Reshaping an antibody interface against a DUF2783 protein

The target is a small DUF2783 domain-containing protein from Pseudomonadota. The binder is an antibody Fv, made of a heavy and a light variable domain.

Target: MNNKSLNRAPNIPDPDGFYEELINAQRDLSDEQADIFVSKLALILANHVGERAVLREALGLARNNTLSMNE

Starting design: VH: EVQLVESGGGLVKPGGSLRLSCAASGFTFSEVSMNWVRQAPGKGLEWVGRILPQLYRYPTDYAAPVKGRFTISRDDSKNTLYLQMNSLKSEDTAVYYCTTRVFDFKRRTLSDYWGQGTLVTVSS VL: QSVLTQPPSVSGAPGQRVTISCTGSSSNIGAGYYVYWYQQLPGTAPKLIIYGNIYRASGVPDRFSASKSGPSASLAITGLQAEDEADYYCQSYDDGENPGYVFGTGTKVTVL

Folding the sequences together gives this model.
Amino acid sequence: MNNKSLNRAPNIPDPDGFYEELINAQRDLSDEQADIFVSKLALILANHVGERAVLREALGLARNNTLSMNE
Amino acid sequence: EVQLVESGGGLVKPGGSLRLSCAASGFTFSEVSMNWVRQAPGKGLEWVGRILPQLYRYPTDYAAPVKGRFTISRDDSKNTLYLQMNSLKSEDTAVYYCTTRVFDFKRRTLSDYWGQGTLVTVSS
Amino acid sequence: QSVLTQPPSVSGAPGQRVTISCTGSSSNIGAGYYVYWYQQLPGTAPKLIIYGNIYRASGVPDRFSASKSGPSASLAITGLQAEDEADYYCQSYDDGENPGYVFGTGTKVTVL
């Protein structure tokens, strides 16, 4: 499916289970190593997606969601 | 500091309707999936359904025995989860719990929270 | 339509080891979804004791352990103590015709 928009519907079965897998992959890492891990994982997944328009949309969504967390 | 408090349980006749609420505090409600789990008196735990968070635009899934009769919704502005139960049957008699798993990606922890439950009795 | 099957009860004397089996299918545990274990003391809400197949939740003593093999999982309690007397449930995700979570049938642990 090579469209130019980000899929925002659920696409992973058991998404909470995957969130746990993501956390468990970082067991025993230092905080600094975990930050590096997430950056590396983001680049690996971005390369797999490969569609620049989709990646730009994801960057915007992530940025806006992060900025709205400030309380 | 995390609290989940169910309310709205009571006695209802077969075929009736009831709406349960779950008030949440102590975590970012809009970022988590929320579940309903029930337990008939003296029986085991049974998952009822869940609603995914805002990121996925709130899709729901239900256990087969309640599909078409129960509706899960949430109001993130009120930190409240709802269960609308229609066409109630005697086998729906149970304590109903709201429950969630909260993922803290910064601390890399998972926490599991349950309310104390609210009793629904469906009896003629 | 999935079922996680547990023995109805197990028992042991203080200090002994008991195990609780949890048998699933190819649409849940056998598909690789995580297994969770819950402890429910009388009159209380369930408490998560194992997540991610094998990891103890915070505050859970190391005499609780778990494993997973194929479509099955197991909880072990060593050094059995009176306070371990409770109902225990496994849980996993099922991706079959009605996707969602499924609980095991429950096991009552009795300390003799």

The site takes in a loop stretch from L6 to D14, a helix from P15 to Q26 with acidic D16, E20 and E21, the following loop, and helical D31, A34, D35 and L61. Binder residues carry the prefix H: or L: for the heavy or light chain, and target residues carry none. Numbering runs sequentially along each chain rather than by an antibody scheme.

None of these binders was made or assayed, so every structure and binding effect is a prediction. Each variant is built on and compared with the reference, the best design up to that point.

What does H:S33N/H:T109V/L:Y55R do to the starting design? H:S33 hydrogen-bonds to D16, H:T109 grazes I23, and L:Y55 lies against N24 and R27. Computed binding goes down. The heavy-chain replacements keep their predecessors' contacts, but L:R55 loses N24 and sets a positive charge beside R27. That repulsion may contribute, as may a rearrangement in CDR-H2 that takes H:Y56 off Y19.

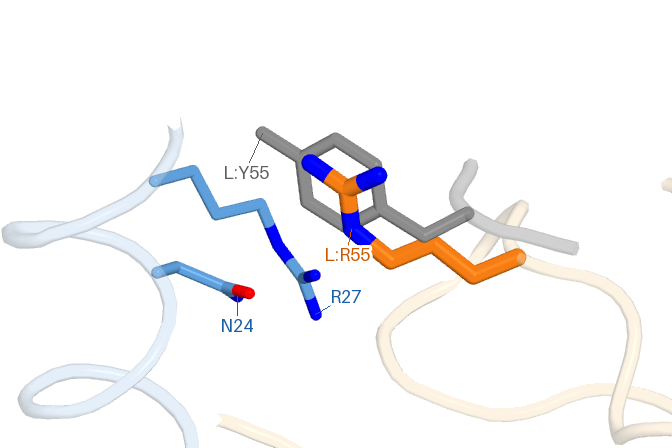
L:Y55R is shown near N24 and R27, with the old side chain gray, the new one orange and target residues blue. Dashes in these pictures mark polar contacts in a single prediction; the text goes by what most predictions agree on, which may be fewer bonds.

How does L:Y93L fare, replacing a CDR-L3 tyrosine that rests on D14? It brings a large predicted loss. The variant cannot be placed on the target with confidence, so its contacts are unknown, but the tyrosine seems to supply something leucine lacks.

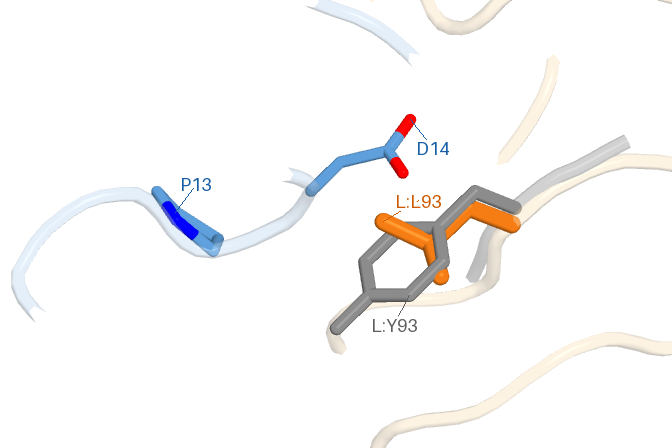
L:Y93L is shown with P13 and D14.

What follows from H:L55Y/L:A31G? H:L55, in CDR-H2, only brushes R8, Y19 and N65, and L:A31 has no lasting contact. The modelled interface improves, and this variant becomes the reference. H:Y55 packs against R8 and L61 and makes a backbone hydrogen bond with R8, while L:G31 stays off the target. The larger ring probably fills space that leucine left open, although the substitutions are not tested apart.

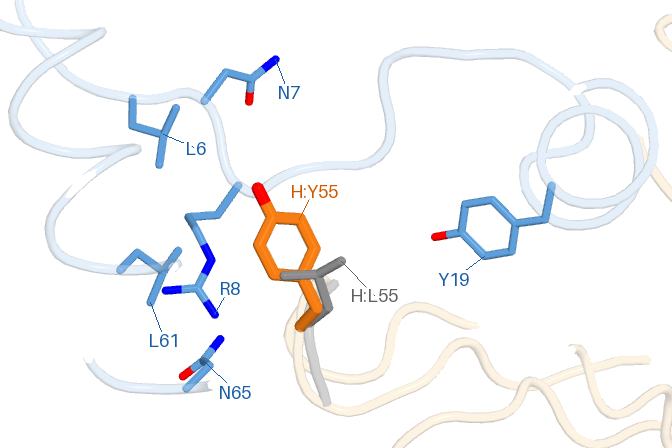
H:L55Y is shown among R8, Y19, L61 and N65.

What happens with H:R108H/L:Y101S? H:R108, in CDR-H3, lies on Q26 and A34, hydrogen-bonds to the L29 backbone and forms a salt bridge with D31. L:Y101 hydrogen-bonds to D14. The pair is expected to hurt. Histidine keeps only Q26, and serine has no stable partner. Both side chains are probably too short for the old polar contacts, and histidine also lacks arginine's dependable charge.

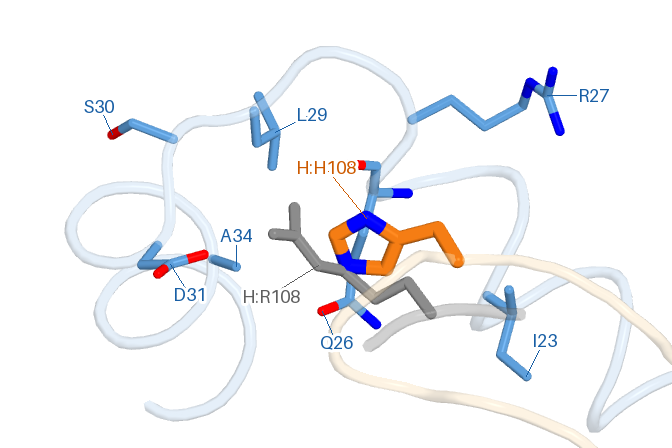
H:R108H is shown with Q26, L29, D31 and A34.

What does L:Y93L do in the present reference, where the tyrosine covers both P13 and D14? The variant is predicted to bind much more weakly. This time the contacts can be read: leucine still touches D14 but not P13. A broad ring may suit this loop better than a branched aliphatic chain, since aromatic rings pack well against proline.

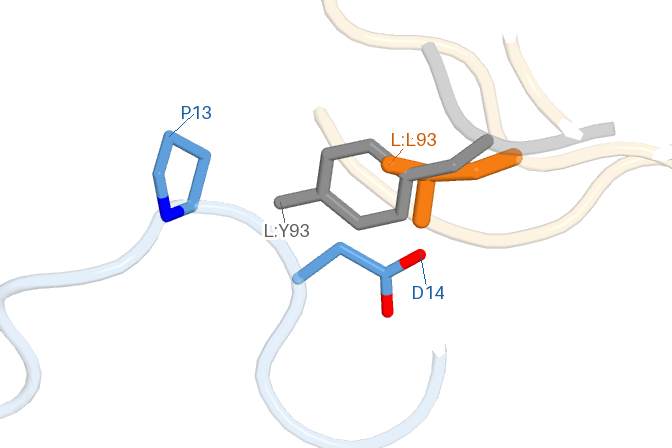
L:Y93L is shown beside P13 and D14.

Does H:L52M matter, at a CDR-H2 leucine that sits on P10 and P15? Computed binding is essentially unchanged, and the reference stays. Methionine covers the same prolines, suggesting that either hydrophobic side chain serves. The bond from H:S33 to D16 disappears without evident net cost.

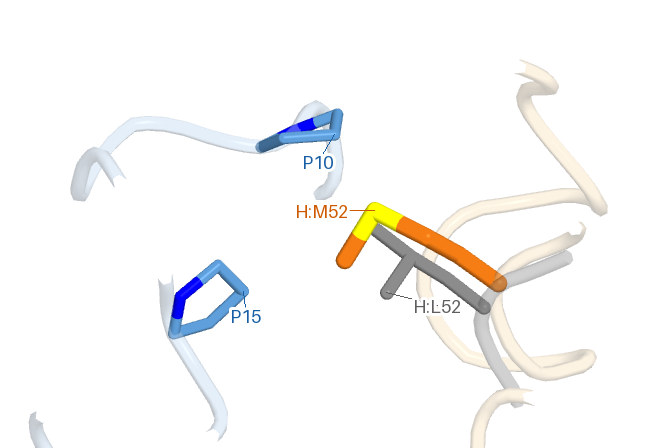
H:L52M is shown with P10 and P15.

What comes of H:D104T/L:Y93R? H:D104 has only a glancing contact with I23, while L:Y93 rests on P13 and D14. The modelled interface deteriorates sharply, and no reliable binding arrangement emerges. Arginine might seem a natural partner for D14, but the result fits the earlier hints that this position needs its ring. A contribution from H:D104T cannot be excluded.

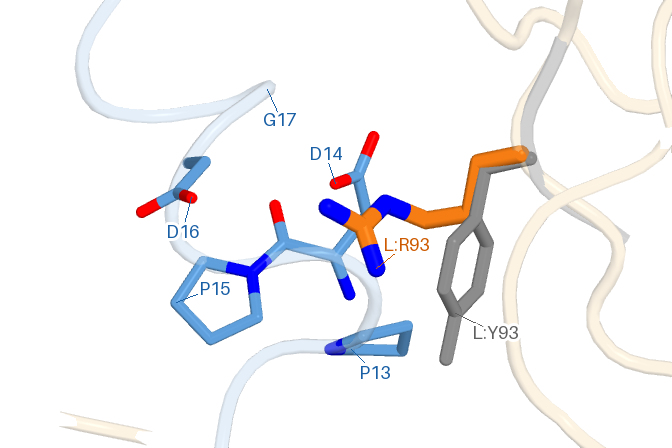
L:Y93R is shown near P13, D14 and D16, with the variant laid onto the reference pose.

How does the design respond to H:Q54E/H:Y55I/H:R101L? H:Q54 skims R8, H:Y55 engages R8 and L61, and H:R101 has no persistent contact. Computed binding goes down steeply. H:E54 forms no salt bridge with R8, H:L101 stays off the target, and H:I55 merely brushes R8, Y19 and N65. Losing the tyrosine's packing and backbone bond is a plausible cause, though the other substitutions could act through loop shape.

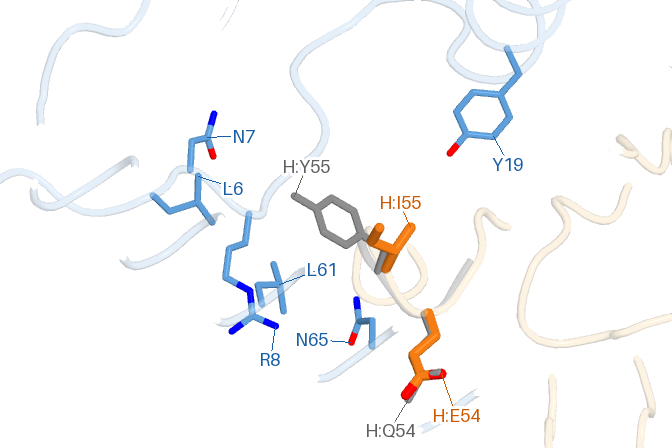
H:Y55I and H:Q54E are shown with R8, Y19, L61 and N65.

What about H:S33Y/H:L110H, where the serine bonds to D16 and the leucine leans on E20? The result is a predicted loss. H:Y33 packs on P15 and Y19, and H:H110 stays on E20. D16 gains other partners, including H:R101, but H:L52 leaves P15, H:R108 loses its bond to L29 and L:Y101 loses its bond to D14. The bulky new ring may disturb its neighbors more than its packing repays.

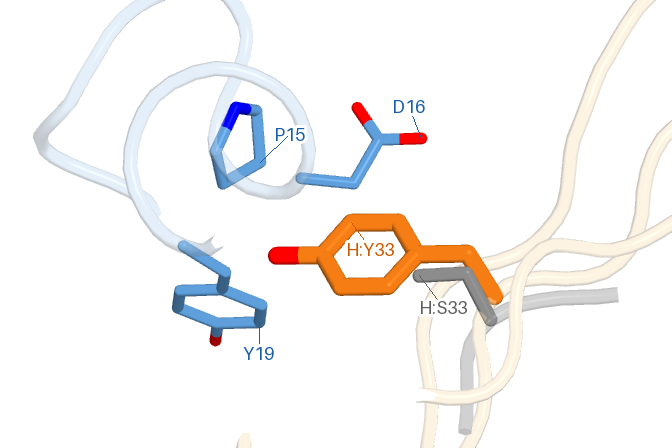
H:S33Y is shown with P15, D16 and Y19.

What is the effect of L:Y51F, which takes the hydroxyl off a framework tyrosine lying against E20? The prediction hardly moves, and the reference stays. Phenylalanine packs on E20 just as tyrosine does, so the hydroxyl appears to add little here.

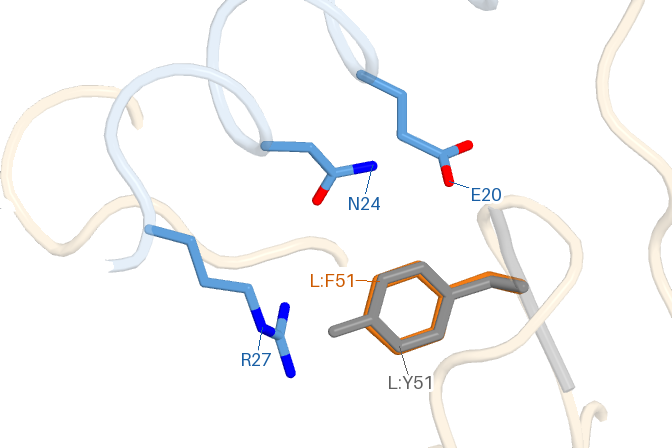
L:Y51F is shown with E20, N24 and R27.

And what of L:Y51Q, at the same tyrosine against E20? This substitution is expected to help, and it is carried into the reference. Glutamine trades ring packing for a hydrogen bond to E20. Its flexible amide probably suits the carboxylate better than either aromatic side chain.

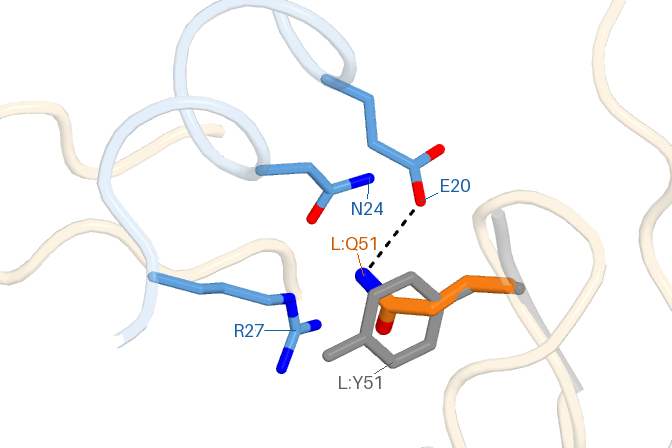
L:Y51Q is shown beside E20, N24 and R27.

Where does H:Y55I/H:Y56L/L:Y55R lead? H:Y55 holds R8 and L61, H:Y56 lies on P10 and bonds to Y19, and L:Y55 covers N24 and R27. The variant is predicted to bind far more weakly. H:I55 retains only L61, H:L56 just grazes R8, and L:R55 puts a like charge next to R27. Lost aromatic packing, lost hydrogen bonds and repulsion could all play a part.

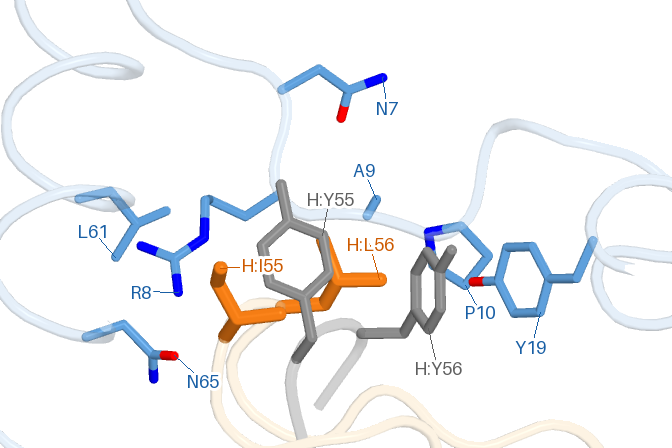
H:Y55I and H:Y56L are shown with R8, P10, Y19 and L61.

What does H:S33G/H:T109Q/L:Y34W bring? H:S33 bonds to D16, H:T109 skims I23, and L:Y34, in CDR-L1, packs on E20 and E21 and bonds to N24. The predicted loss is large. Glycine gives up D16, glutamine still only skims I23, and tryptophan touches the tyrosine's partners without the hydrogen bond. H:L110 also leaves E20, and L:Y101 loses its bond to D14. Crowding by tryptophan is one possibility, but the contacts do not single out a cause.

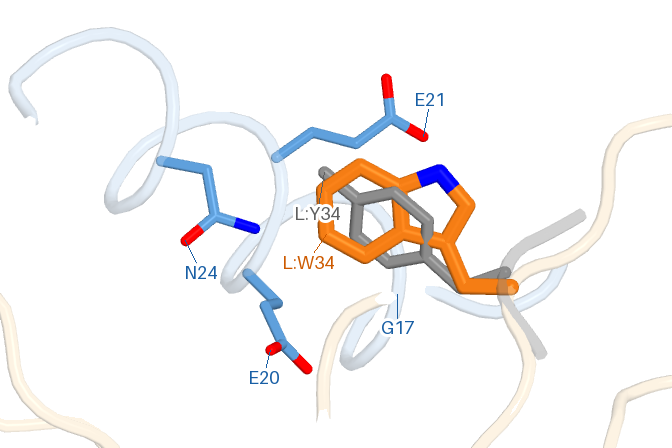
L:Y34W is shown with G17, E20, E21 and N24.

How does H:R108G/L:Y33Q/L:Y34T turn out? H:R108 spans Q26, L29, D31 and A34, L:Y33 lies on P13 and D14, and L:Y34 meets E20, E21 and N24. The modelled interface deteriorates severely, leaving no trustworthy placement on the target. Shrinking these side chains together probably removes too much support across the site.

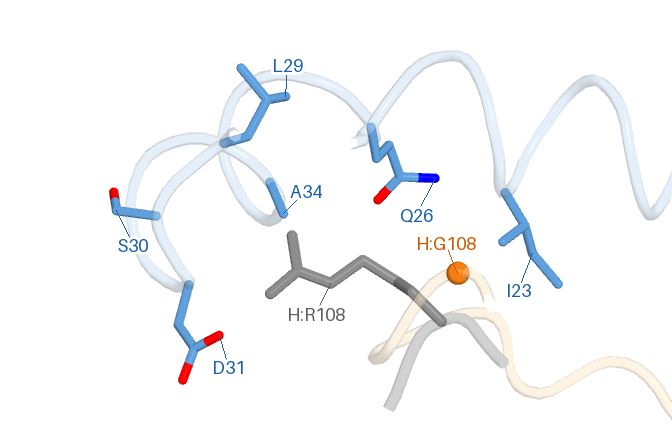
H:R108G is shown near Q26, L29, D31 and A34, with the variant laid onto the reference pose.

What results from H:Y55I/H:R57G/L:Y55R? H:Y55 engages R8 and L61, H:R57 sits close to the like-charged R8, and L:Y55 rests on N24 and R27. Computed binding goes down by a wide margin. Glycine removes one charge conflict, but L:R55 introduces another at R27, even though it bonds to N24. H:I55 makes only faint contact with R8 and N65. Any relief from H:R57G seems to be outweighed.

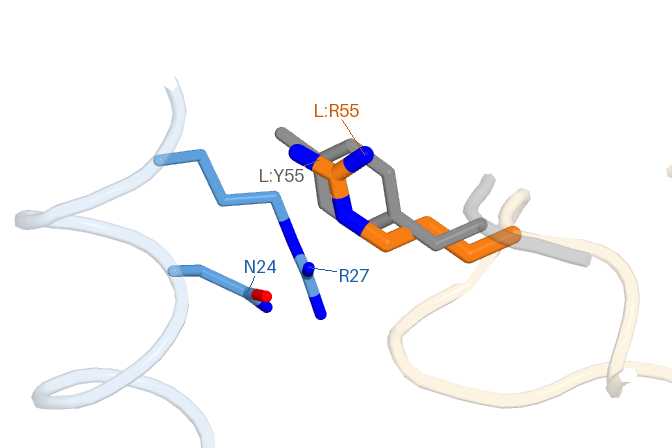
L:Y55R is shown with N24 and R27.

What happens with H:D104Y/H:L110R/L:Y34L? H:D104 now has no stable contact, H:L110 leans on E20, and L:Y34 packs on E20 and E21 and bonds to N24. The variant is predicted to bind more tightly and becomes the reference. H:R110 keeps the packing on E20 and adds a salt bridge, L:L34 fits against G17, E20 and E21, and H:Y104 grazes I23. Elsewhere H:R50 pairs with D14 and H:Y56 reaches P15, while L:Q51 and the L:G52 backbone give up their bonds to E20. A better charge match to the acidic helix is a likely explanation, but no substitution is isolated.

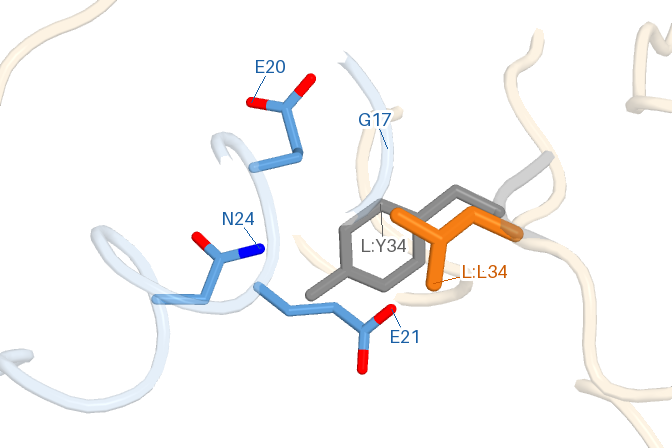
L:Y34L is shown with G17, E20, E21 and N24.

This last variant is the best overall. It carries H:L55Y/H:D104Y/H:L110R/L:A31G/L:Y34L/L:Y51Q, has a confidently modelled interface, and is predicted to bind far more tightly than the starting design.

Final design: VH: EVQLVESGGGLVKPGGSLRLSCAASGFTFSEVSMNWVRQAPGKGLEWVGRILPQYYRYPTDYAAPVKGRFTISRDDSKNTLYLQMNSLKSEDTAVYYCTTRVFYFKRRTRSDYWGQGTLVTVSS VL: QSVLTQPPSVSGAPGQRVTISCTGSSSNIGGGYLVYWYQQLPGTAPKLIIQGNIYRASGVPDRFSASKSGPSASLAITGLQAEDEADYYCQSYDDGENPGYVFGTGTKVTVL

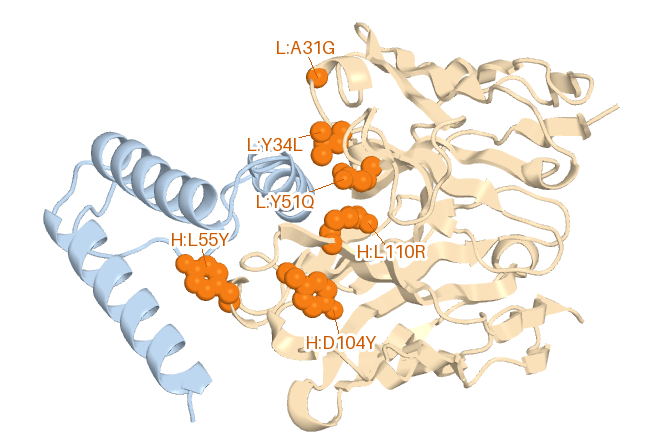
The whole final complex is shown with the target pale blue, the binder pale orange and the side chains that differ from the start as orange spheres.

What does this target want from a binder? Along its N-terminal stretch, the predictions favor aromatic rings: H:Y55 on R8 and L61, H:Y56 on P10 and P15, and L:Y33, L:Y93 and L:Y101 around P13 and D14. The case is clearest for L:Y93, where leucine alone brings a large predicted loss. Either leucine or methionine at H:52 can cover P10. H:F103 and H:F105 cover the hydrophobic patch around Y19 and I23, though neither is varied.

For the acidic residues, the predictions favor long, positive side chains in the right places: H:R110 at E20, H:R108 at D31, H:K106 at D35 and H:R50 at D14. They also prefer glutamine to a ring at L:51, where it ends up packing on E20 and bonding to N24, and they accommodate leucine at L:34 against the helix.

The predictions argue against losing the ring at L:93. They also disfavor isoleucine at H:55, shorter side chains at H:108, and arginine at L:55 beside R27, although those warnings rest on variants with several substitutions at once.